Side-chain variants of a minibinder against a cyanobacterial DUF4833 protein

The starting design was a helical minibinder of 94 residues, set against a DUF4833 domain-containing protein from Cyanophyceae mainly through its fourth and fifth helices. All complexes were modelled, and all binding outcomes were predicted from them rather than measured.

Target sequence: MLKSIPGGKKKLLKFSFIGSVITLLLLPTTYSYAFKPNSIFFVTKSDNRNQVHYGVQTNPDCSLKPSSPAYPYWKLANGKLEGLLSIEVPIFGIANQTVSGNEVVLEINGFRGRGISKPIVIQAAKSEGQDCQISAFAEINGETNRLLQVHIDWTRFLFGGTVHSITFYGTNNKQEKIVCKANCSL

Starting binder: SPSEVERLLLAMAEALKDPDFDFDDFIRSQGYEPEDPAGQFLTAIMDALATGEAMPLPHQLLIIDLTSEQRAALRAVEEGYRAADAAAERRARQ

Predicted starting complex, target first:
């Protein structure tokens, strides 16, 4: 017998369409097509080798697309590339993208939810005699550095977990570790 | 155990094929109560699928570190939820 579960079945009917459409339309490059996604920086975690990579779409002249040029995707331990599931978008999706000329400023959803303000700037530039060069930048210890990787250190419970720190890694061995007092999962 | 998360997700994906799916009955059939950590976790998944809003933070953290197998099981739940929701909508329109 169907019992009144607070919000469950009514909520199920209202939102399935939005999540599916957005995810499928935003990540056509995560399937086995000829187009190859790029990787500007990536996120690692304590427990397994699955990684979330962040790429950006450019026009042939190296300019950024004017709307939502940055995109996330999984690189699984077996080498397969997959788009985010709709339930993963609030964690690894991009909160917003501000495009200005040859750069986009973005923040990762899951970091905003933990009260971490760490804007990431992706710049596309064309060097003389070279193809487009695309790099990510973030503030590391008060100074702008090229961002290579973010690592999430956490402890797992069976049905949950606690973040202990998030570390931003730049070039030249630069890094900034943000320690979560009470934990960032609040 | 780590395999318990995968087992529950696969079981829920299969149960969602039943048009008479009842979440509390499903949770109890797996040996849990809806208020247990397992029940709270699966409730958070269903709520996130329904609303598009973020899960409570403890459950988000499990999602970010799923193995490839656990992630495939979660995909099966999402697909099952979408199919069940579409089927329910078709019946309501008749």
């Amino acid at each position: 017998m169907l019992k009144s579960i607070p919000g469950g079945k009514k909520k199920l009917l209202k939102f399935s369409f939005i999540g599916s459409v957005i995810t499928l339309l935003l990540l056509p490059t995560t399937y086995s097509y000829a187009f190859k996604p790029n990787s500007i920086f990536f996120v690692t975690k304590s427990d397994n080798r699955n990684q979330v990579h962040y790429g950006v779409q450019t026009n042939p002249d190296c300019s950024l697309k004017p709307s939502s040029p940055a995109y996330p995707y999984w690189k699984l331990a077996n080498g397969k590339l997959e788009g985010l599931l709709s339930i993963e978008v609030p964690i690894f999706g991009i909160a917003n993208q501000t495009v200005s000329g040859n750069e986009v400023v973005l923040e990762i959803n899951g970091f905003r939810g933990r009260g971490i303000s760490k804007p990431i700037v992706i710049q596309a530039a064309k060097s003389e005699g070279q193809d487009c060069q695309i790099s990510a930048f973030a503030e590391i210890n008060g100074e702008t550095n090229r961002l290579l990787q973010v690592h999430i250190d956490w402890t797992r419970f069976l049905f949950g977990g606690t973040v202990h720190s998030i570390t931003f890694y730049g070039t030249n061995n630069k890094q900034e570790k943000i320690v979560c007092k009470a934990n960032c999962s609040l | 155990s780590p395999s318990e998360v995968e087992r529950l997700l696969l079981a829920m994906a299969e149960a969602l094929k039943d048009p008479d799916f009842d979440f509390d009955d499903f949770i109890r059939s797996q040996g849990y109560e809806p208020e247990d950590p397992a029940g709270q976790f699966l409730t958070a998944i269903m709520d996130a699928l329904a609303t598009g809003e973020a899960m409570p933070l403890p459950h988000q953290l499990l999602i970010i570190d799923l193995t490839s197998e656990q992630r495939a099981a979660l995909r099966a739940v999402e697909e099952g939820y979408r199919a069940a929701d579409a089927a329910a909508e078709r019946r309501a329109r008749q």

Binder helix 4 lay across target I91, F92, W154 and R156. Helix 5 ran past target W74 and the stretch from E82 to E88, while helices 1 and 3 gathered around target F159.

1. Given F41->L and R82->Y, predicted binding dropped sharply. Binder F41 had rested against target F159, and binder R82 had hydrogen-bonded to target S86. The mutant could not be placed reliably, so neither mutation could be singled out, and the start remained the running best.

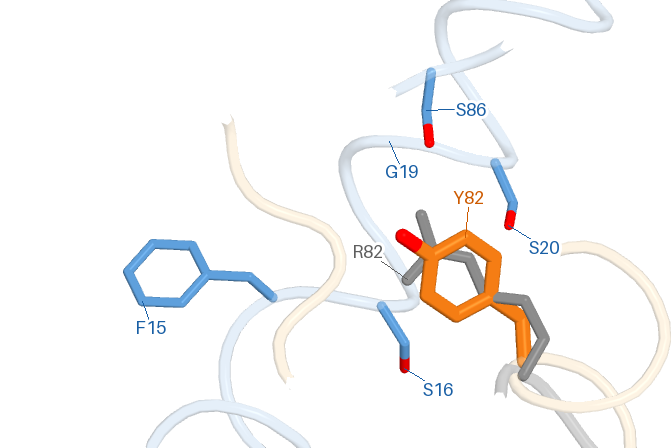
R82->Y overlaid on the earlier pose near target F15, S16 and S86, with the old side chain gray, the new one orange and target residues blue. Each close-up shows one of several predicted models, with close polar atoms joined by dashes; the discussion ignores those that don't recur across predictions.

2. With Q70->E, D85->V and A87->W, binding was predicted to improve. Binder Q70 had only grazed target R156, whereas E70 formed a salt bridge with it. Binder V85 gave up the aspartate's contacts with target L13 and S16, and position 87 had no stable partner before or after. The binder shifted, bringing its V5 against target L158 and its Y32 against target F159. The new charge pair was a plausible but unisolated cause, and all three mutations were carried forward.

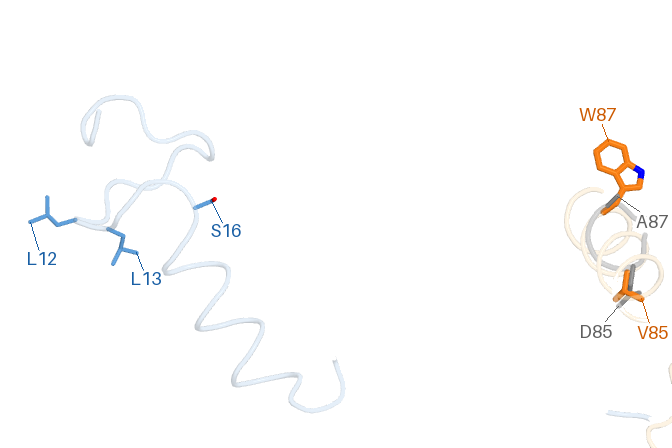
D85->V and A87->W, with target L12, L13 and S16.

3. The L61->V mutant's modelled engagement with the target faded severely. In helix 4, the leucine had lain against target W154 and G161; with valine, no dependable binding position emerged. A side chain branched so close to the backbone may have suited the helix or this site poorly. Leucine was kept.

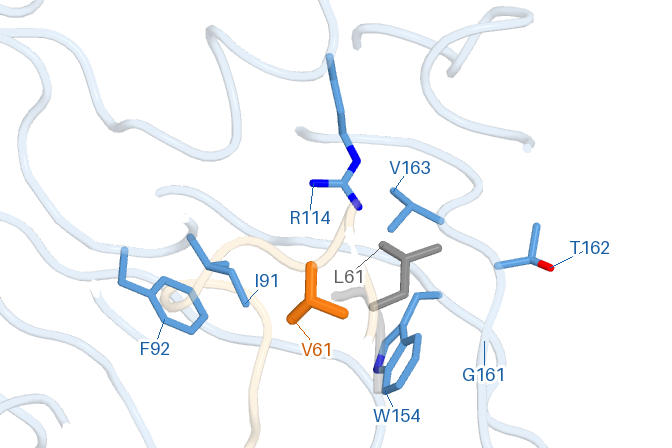
L61->V overlaid on the earlier pose, with target R114, W154 and G161.

4. For L57->T with R71->Y, the prediction was that binding deteriorated greatly. Binder L57 had merely brushed target R114 and L186, but binder R71 had leaned on target W74, paired with E82 and E88, and hydrogen-bonded to the G83 backbone. Removing a positive charge from this acidic patch was a likely cost, although the mutant gave no trustworthy complex and the threonine may also have mattered. Both mutations were dropped.

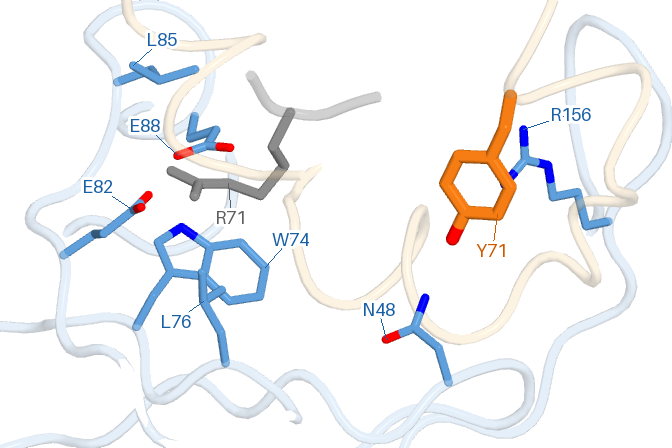
R71->Y overlaid on the earlier pose, with target W74, E82 and E88.

5. Given F23->I and D65->G, predicted binding rose. Binder position 23 made no lasting contact in either form. Binder D65 had formed a salt bridge with target K45 and hydrogen bonds with N48 and W154, but sat close to the like charge of target D47. In a shifted pose, glycine retained only the backbone hydrogen bonds to target N48 and R156, and binder V5 left target L158. Relief of repulsion or crowding may have outweighed these losses. Both mutations entered the running best.

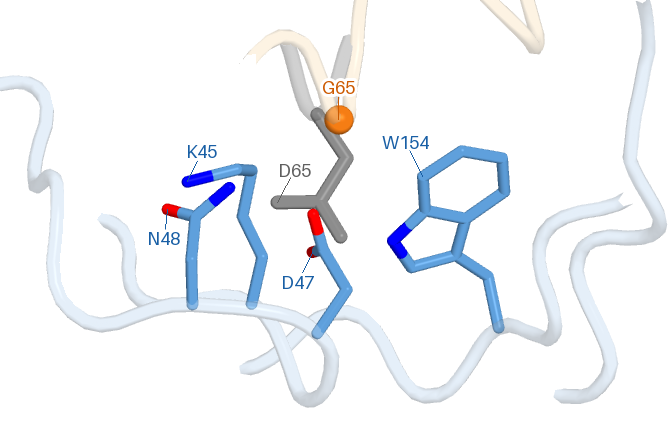
D65->G, with the old binder overlaid on the new pose beside target K45, D47, N48 and W154.

6. With I64->V, predicted binding was essentially untouched. Binder I64 had reached target K45, I91 and F92, of which the shorter valine kept only F92. Binder M55 also left target I87, and binder G65 lost its bond to target R156. These contacts appeared dispensable, but the mutation offered no gain and was not retained.

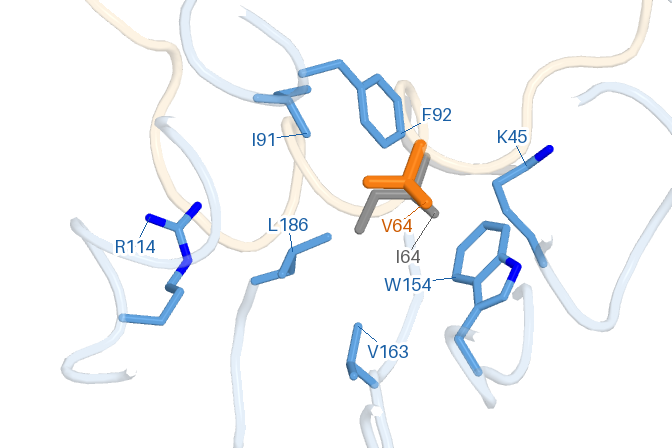
I64->V, with target K45, I91 and F92.

7. The computed engagement of the L8->I, A38->Q mutant remained steady. Both original residues had touched target F159; after a shift in pose, Q38 still did and I8 did not. Contacts also lapsed elsewhere, including that of binder L61 with target V163. The rim around target F159 seemed to tolerate some rearrangement, and the running best stood.

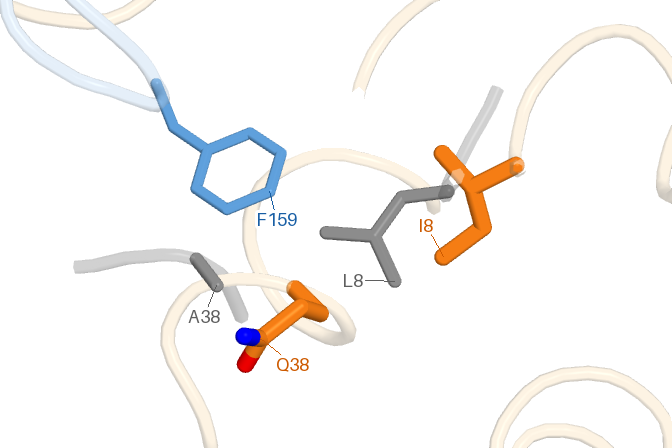
A38->Q and L8->I, with target F159.

8. For D24->T, the prediction was that binding held steady. Neither residue at this helix 2 position made a persistent target contact, which probably explained why removing the charge mattered little. The mutation was not kept.

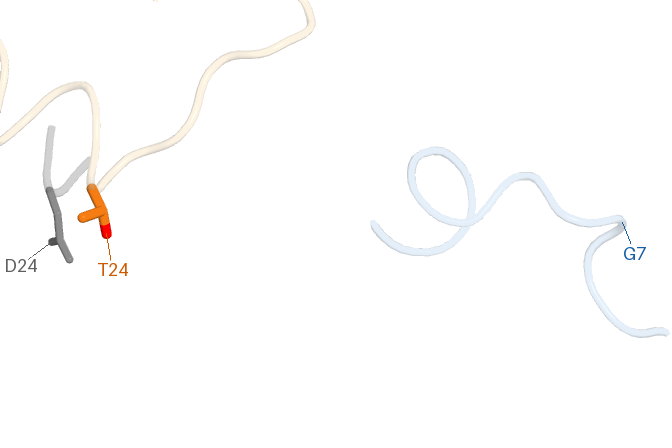
D24->T, with target G7.

9. Given E70->W and Y81->V, predicted binding fell steeply. These helix 5 mutations removed the acid that paired with target R156 and the aromatic ring that lay against target F15. No credible pose remained to show whether those losses or the bulk of tryptophan were responsible, and the mutant was set aside.

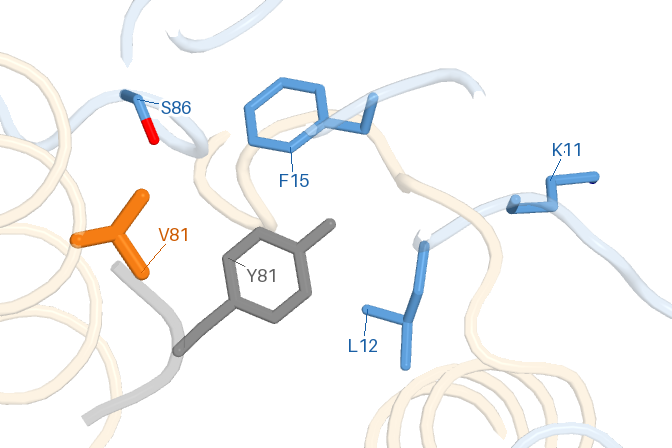
Y81->V overlaid on the earlier pose, with target K11, L12 and F15.

10. With F41->P, R71->Y and V85->E, binding was expected to be compromised. Binder Y71 kept the hydrogen bond to the target G83 backbone and spread over target W74, L76, E82, L85 and E88, but could not reproduce the arginine's salt bridges. Binder positions 41 and 85 had marginal contacts at most, though proline may have strained helix 3. The pose shifted, placing binder R75 near the like charge of target K80. Broader packing apparently did not cover these combined costs, and nothing was retained.

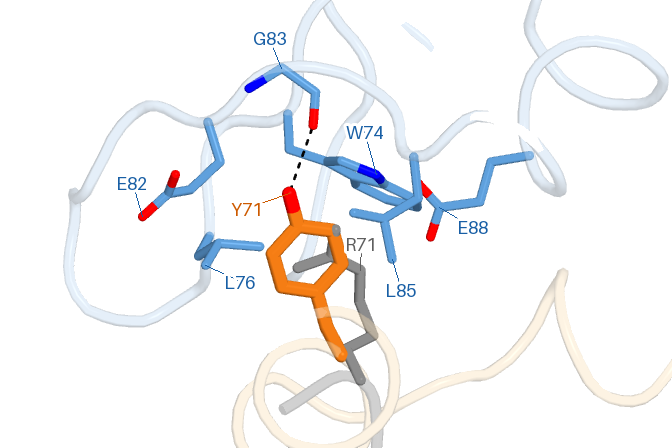
R71->Y, with target W74, L76, E82, L85 and E88.

11. The modelled engagement of the L57->S, R75->A mutant weakened drastically. Binder L57 had rested on target R114, while binder R75 had paired with target E82 and lain along L85. The short replacements presumably could not reach these partners, but without a reliable complex their effects were inseparable. The running best was unchanged.

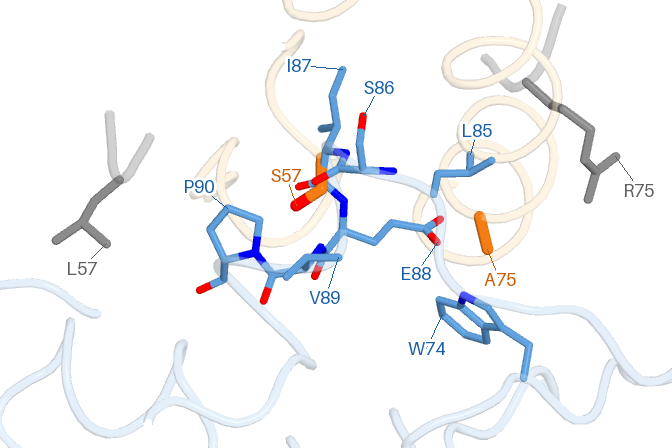
L57->S and R75->A overlaid on the earlier pose, with target W74, L85, E88 and P90.

12. For A50->E with L62->M, the computed result was little change in binding. Binder position 50 had no stable partner either way. Methionine preserved the leucine's contacts with target R156 and F159 and added G160, as might be expected of a flexible nonpolar substitute of similar size. Neither mutation was carried forward.

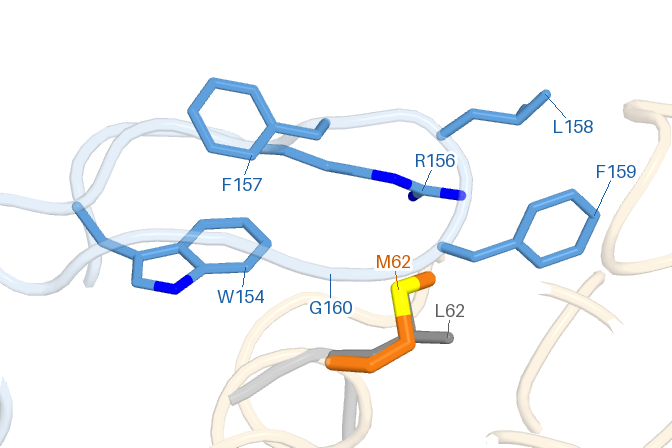
L62->M, with target R156, F159 and G160.

13. Given T51->Y, Q60->W and G65->L, predicted binding dropped heavily. Binder T51 had lacked a regular contact, Q60 had lain against target I91, and binder G65 had bonded through its backbone to target N48 and R156. Every replacement added bulk, so crowding along helix 4 was plausible, but the mutant's placement was too uncertain to confirm it. All three were discarded.

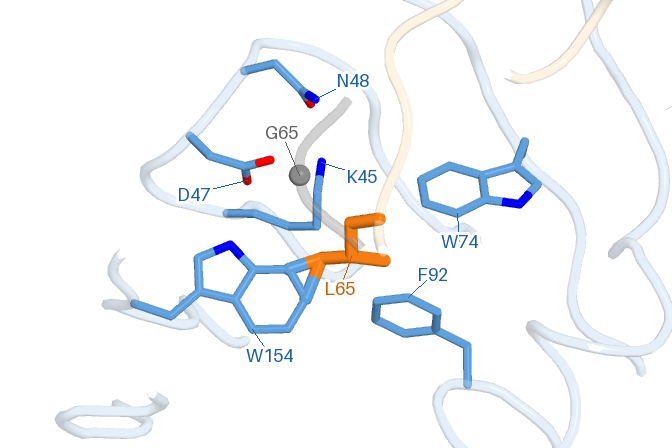
G65->L, with target K45, D47, N48 and W154.

14. With R82->D, binding was predicted to be largely unaffected. In the running best, binder R82 only skimmed target S86, and the aspartate found no consistent partner as the pose shifted. The position seemed peripheral enough to accept a charge reversal. Arginine stayed.

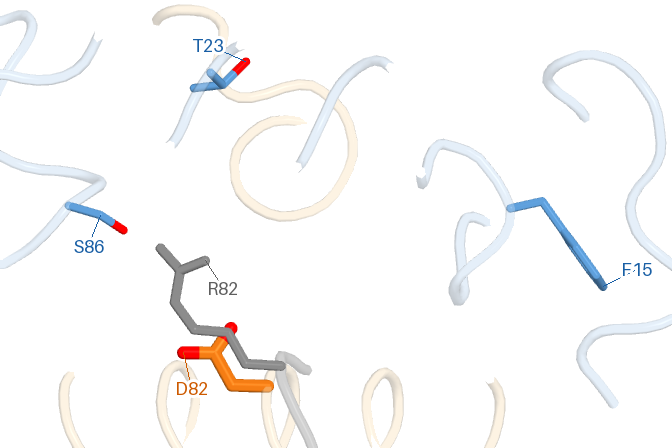
R82->D, with target F15, T23 and S86.

15. The computed engagement of the I63->L, R71->M, E78->Q mutant faded greatly. Binder I63 had touched target E88 and I91, and binder E78 had hydrogen-bonded to both the side chain and backbone of target S86. Methionine could not maintain binder R71's salt bridges to target E82 and E88, and glutamine may have been a poorer hydrogen-bond acceptor than glutamate. No convincing pose emerged to separate these possibilities, and the mutant was dropped.

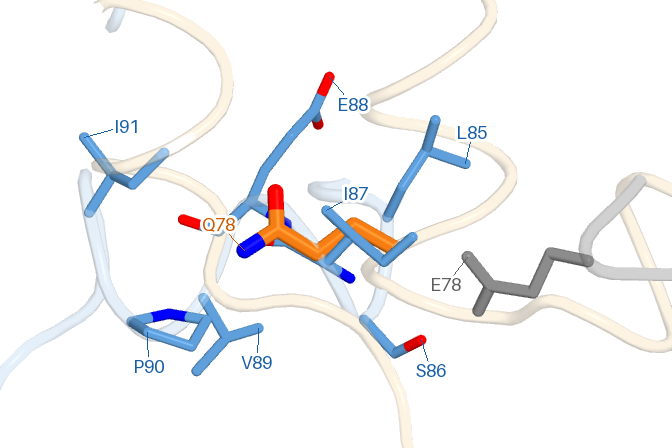
E78->Q overlaid on the earlier pose, with target L85, S86 and I87.

16. For P58->V, L62->Q and Y81->L, the prediction was that binding deteriorated severely. As the binder moved, its position 58 exchanged a glancing contact with target G160 for packing against P90. Binder Q62 met target G160 in place of R156 and F159, and binder L81 lost the tyrosine's contact with target F15. Losing nonpolar packing at position 62 may have contributed, though it was not tested alone. None of the mutations was kept.

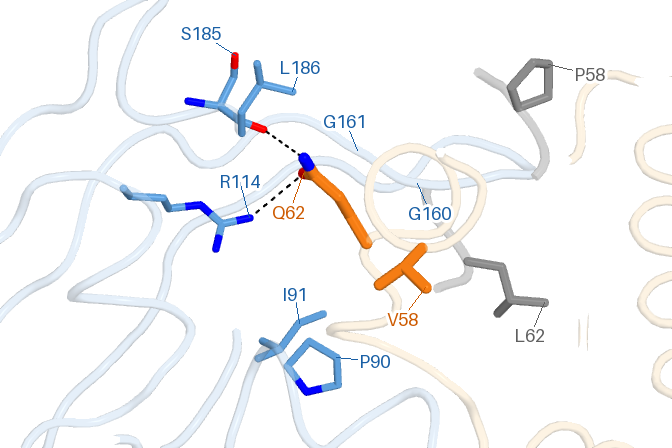
L62->Q and P58->V, with the old binder overlaid on the new pose beside target P90, I91 and G160.

17. Given L61->N, predicted binding rose. The leucine had sat against target W154, G161, T162 and V163. Asparagine stayed against target G161 and hydrogen-bonded to its backbone and to target R114, while its own backbone bonded to target W154. Binder Y81 gained a bond to the target F15 backbone, although binder M55 left target I87 and binder G65 lost its bond to target R156. The site apparently rewarded satisfying its polar groups over covering them with a hydrophobe. This mutant became the running best.

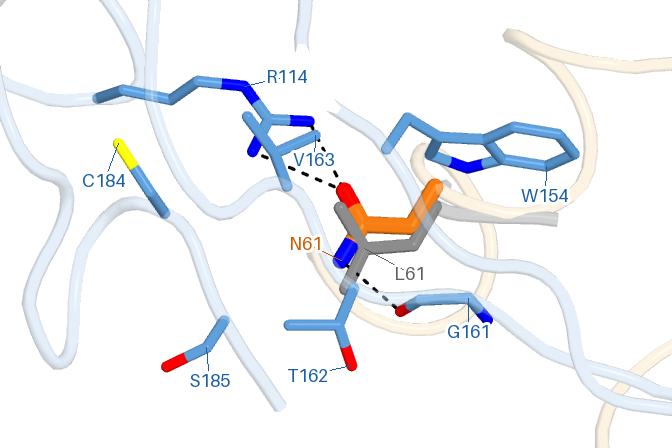
L61->N, with target R114, W154 and G161.

18. With N61->S and Y81->A, binding was expected to stay about level. Serine preserved the hydrogen bonds to target R114 and W154, but not that to the G161 backbone. Alanine gave up target F15 and only grazed L25. In the shifted pose, binder D22, M46 and L49 lost their contacts, while M55 regained target I87. A small polar residue thus seemed sufficient at position 61, and the ring at 81 dispensable in this setting. Neither mutation was adopted.

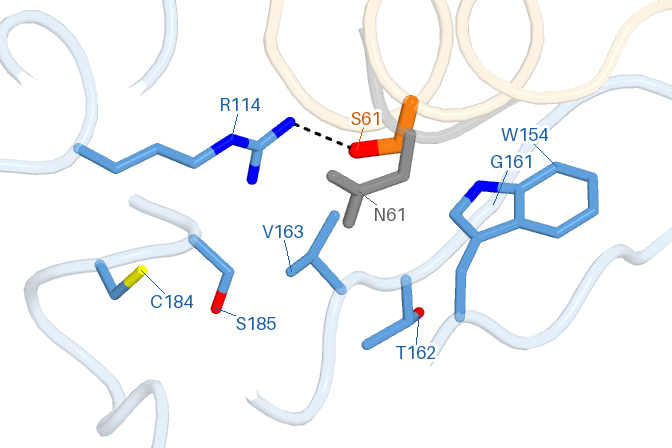
N61->S, with target R114, W154 and G161.

The best design overall was mutant 17, which carried F23->I, L61->N, D65->G, Q70->E, D85->V and A87->W. It was predicted to bind far better than the start, and its interface was modelled with confidence.

Final binder: SPSEVERLLLAMAEALKDPDFDIDDFIRSQGYEPEDPAGQFLTAIMDALATGEAMPLPHQNLIIGLTSEERAALRAVEEGYRAAVAWAERRARQ

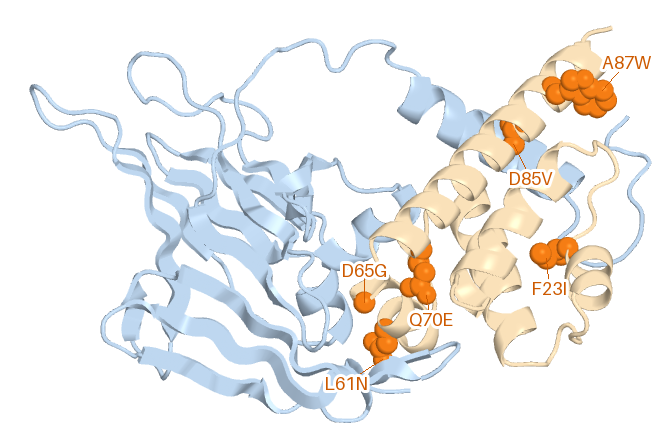
The whole final complex, with the target pale blue, the binder pale orange and the side chains that differ from the start as orange spheres.

Taken together, the predictions favored an interface carried by binder helices 4 and 5. The clearest preference, isolated by a single mutation, was at position 61, for a small polar side chain able to hydrogen-bond to target R114 beside W154 and G161. Asparagine served well, serine appeared adequate, and valine was strongly disfavored. Nearby, the better designs held leucine or methionine at 62 against target R156 and F159, isoleucine or valine at 64 against target F92, and glycine at 65 beside target D47 and N48.

Along helix 5, the predictions favored complementary charges and hydrogen bonds: glutamate at 70 for target R156, arginines at 71 and 75 for the target's acidic E82 and E88 patch, and glutamate at 78 for target S86. These preferences were inferred from combined mutations and were therefore less certain. With the same caution, the changes to avoid were neutralizing those charges, adding bulk at 60 and 65, making 57 or 62 polar, and replacing binder F41. Binder positions 8, 24, 38, 50 and 82 accepted the substitutions tried with little predicted effect.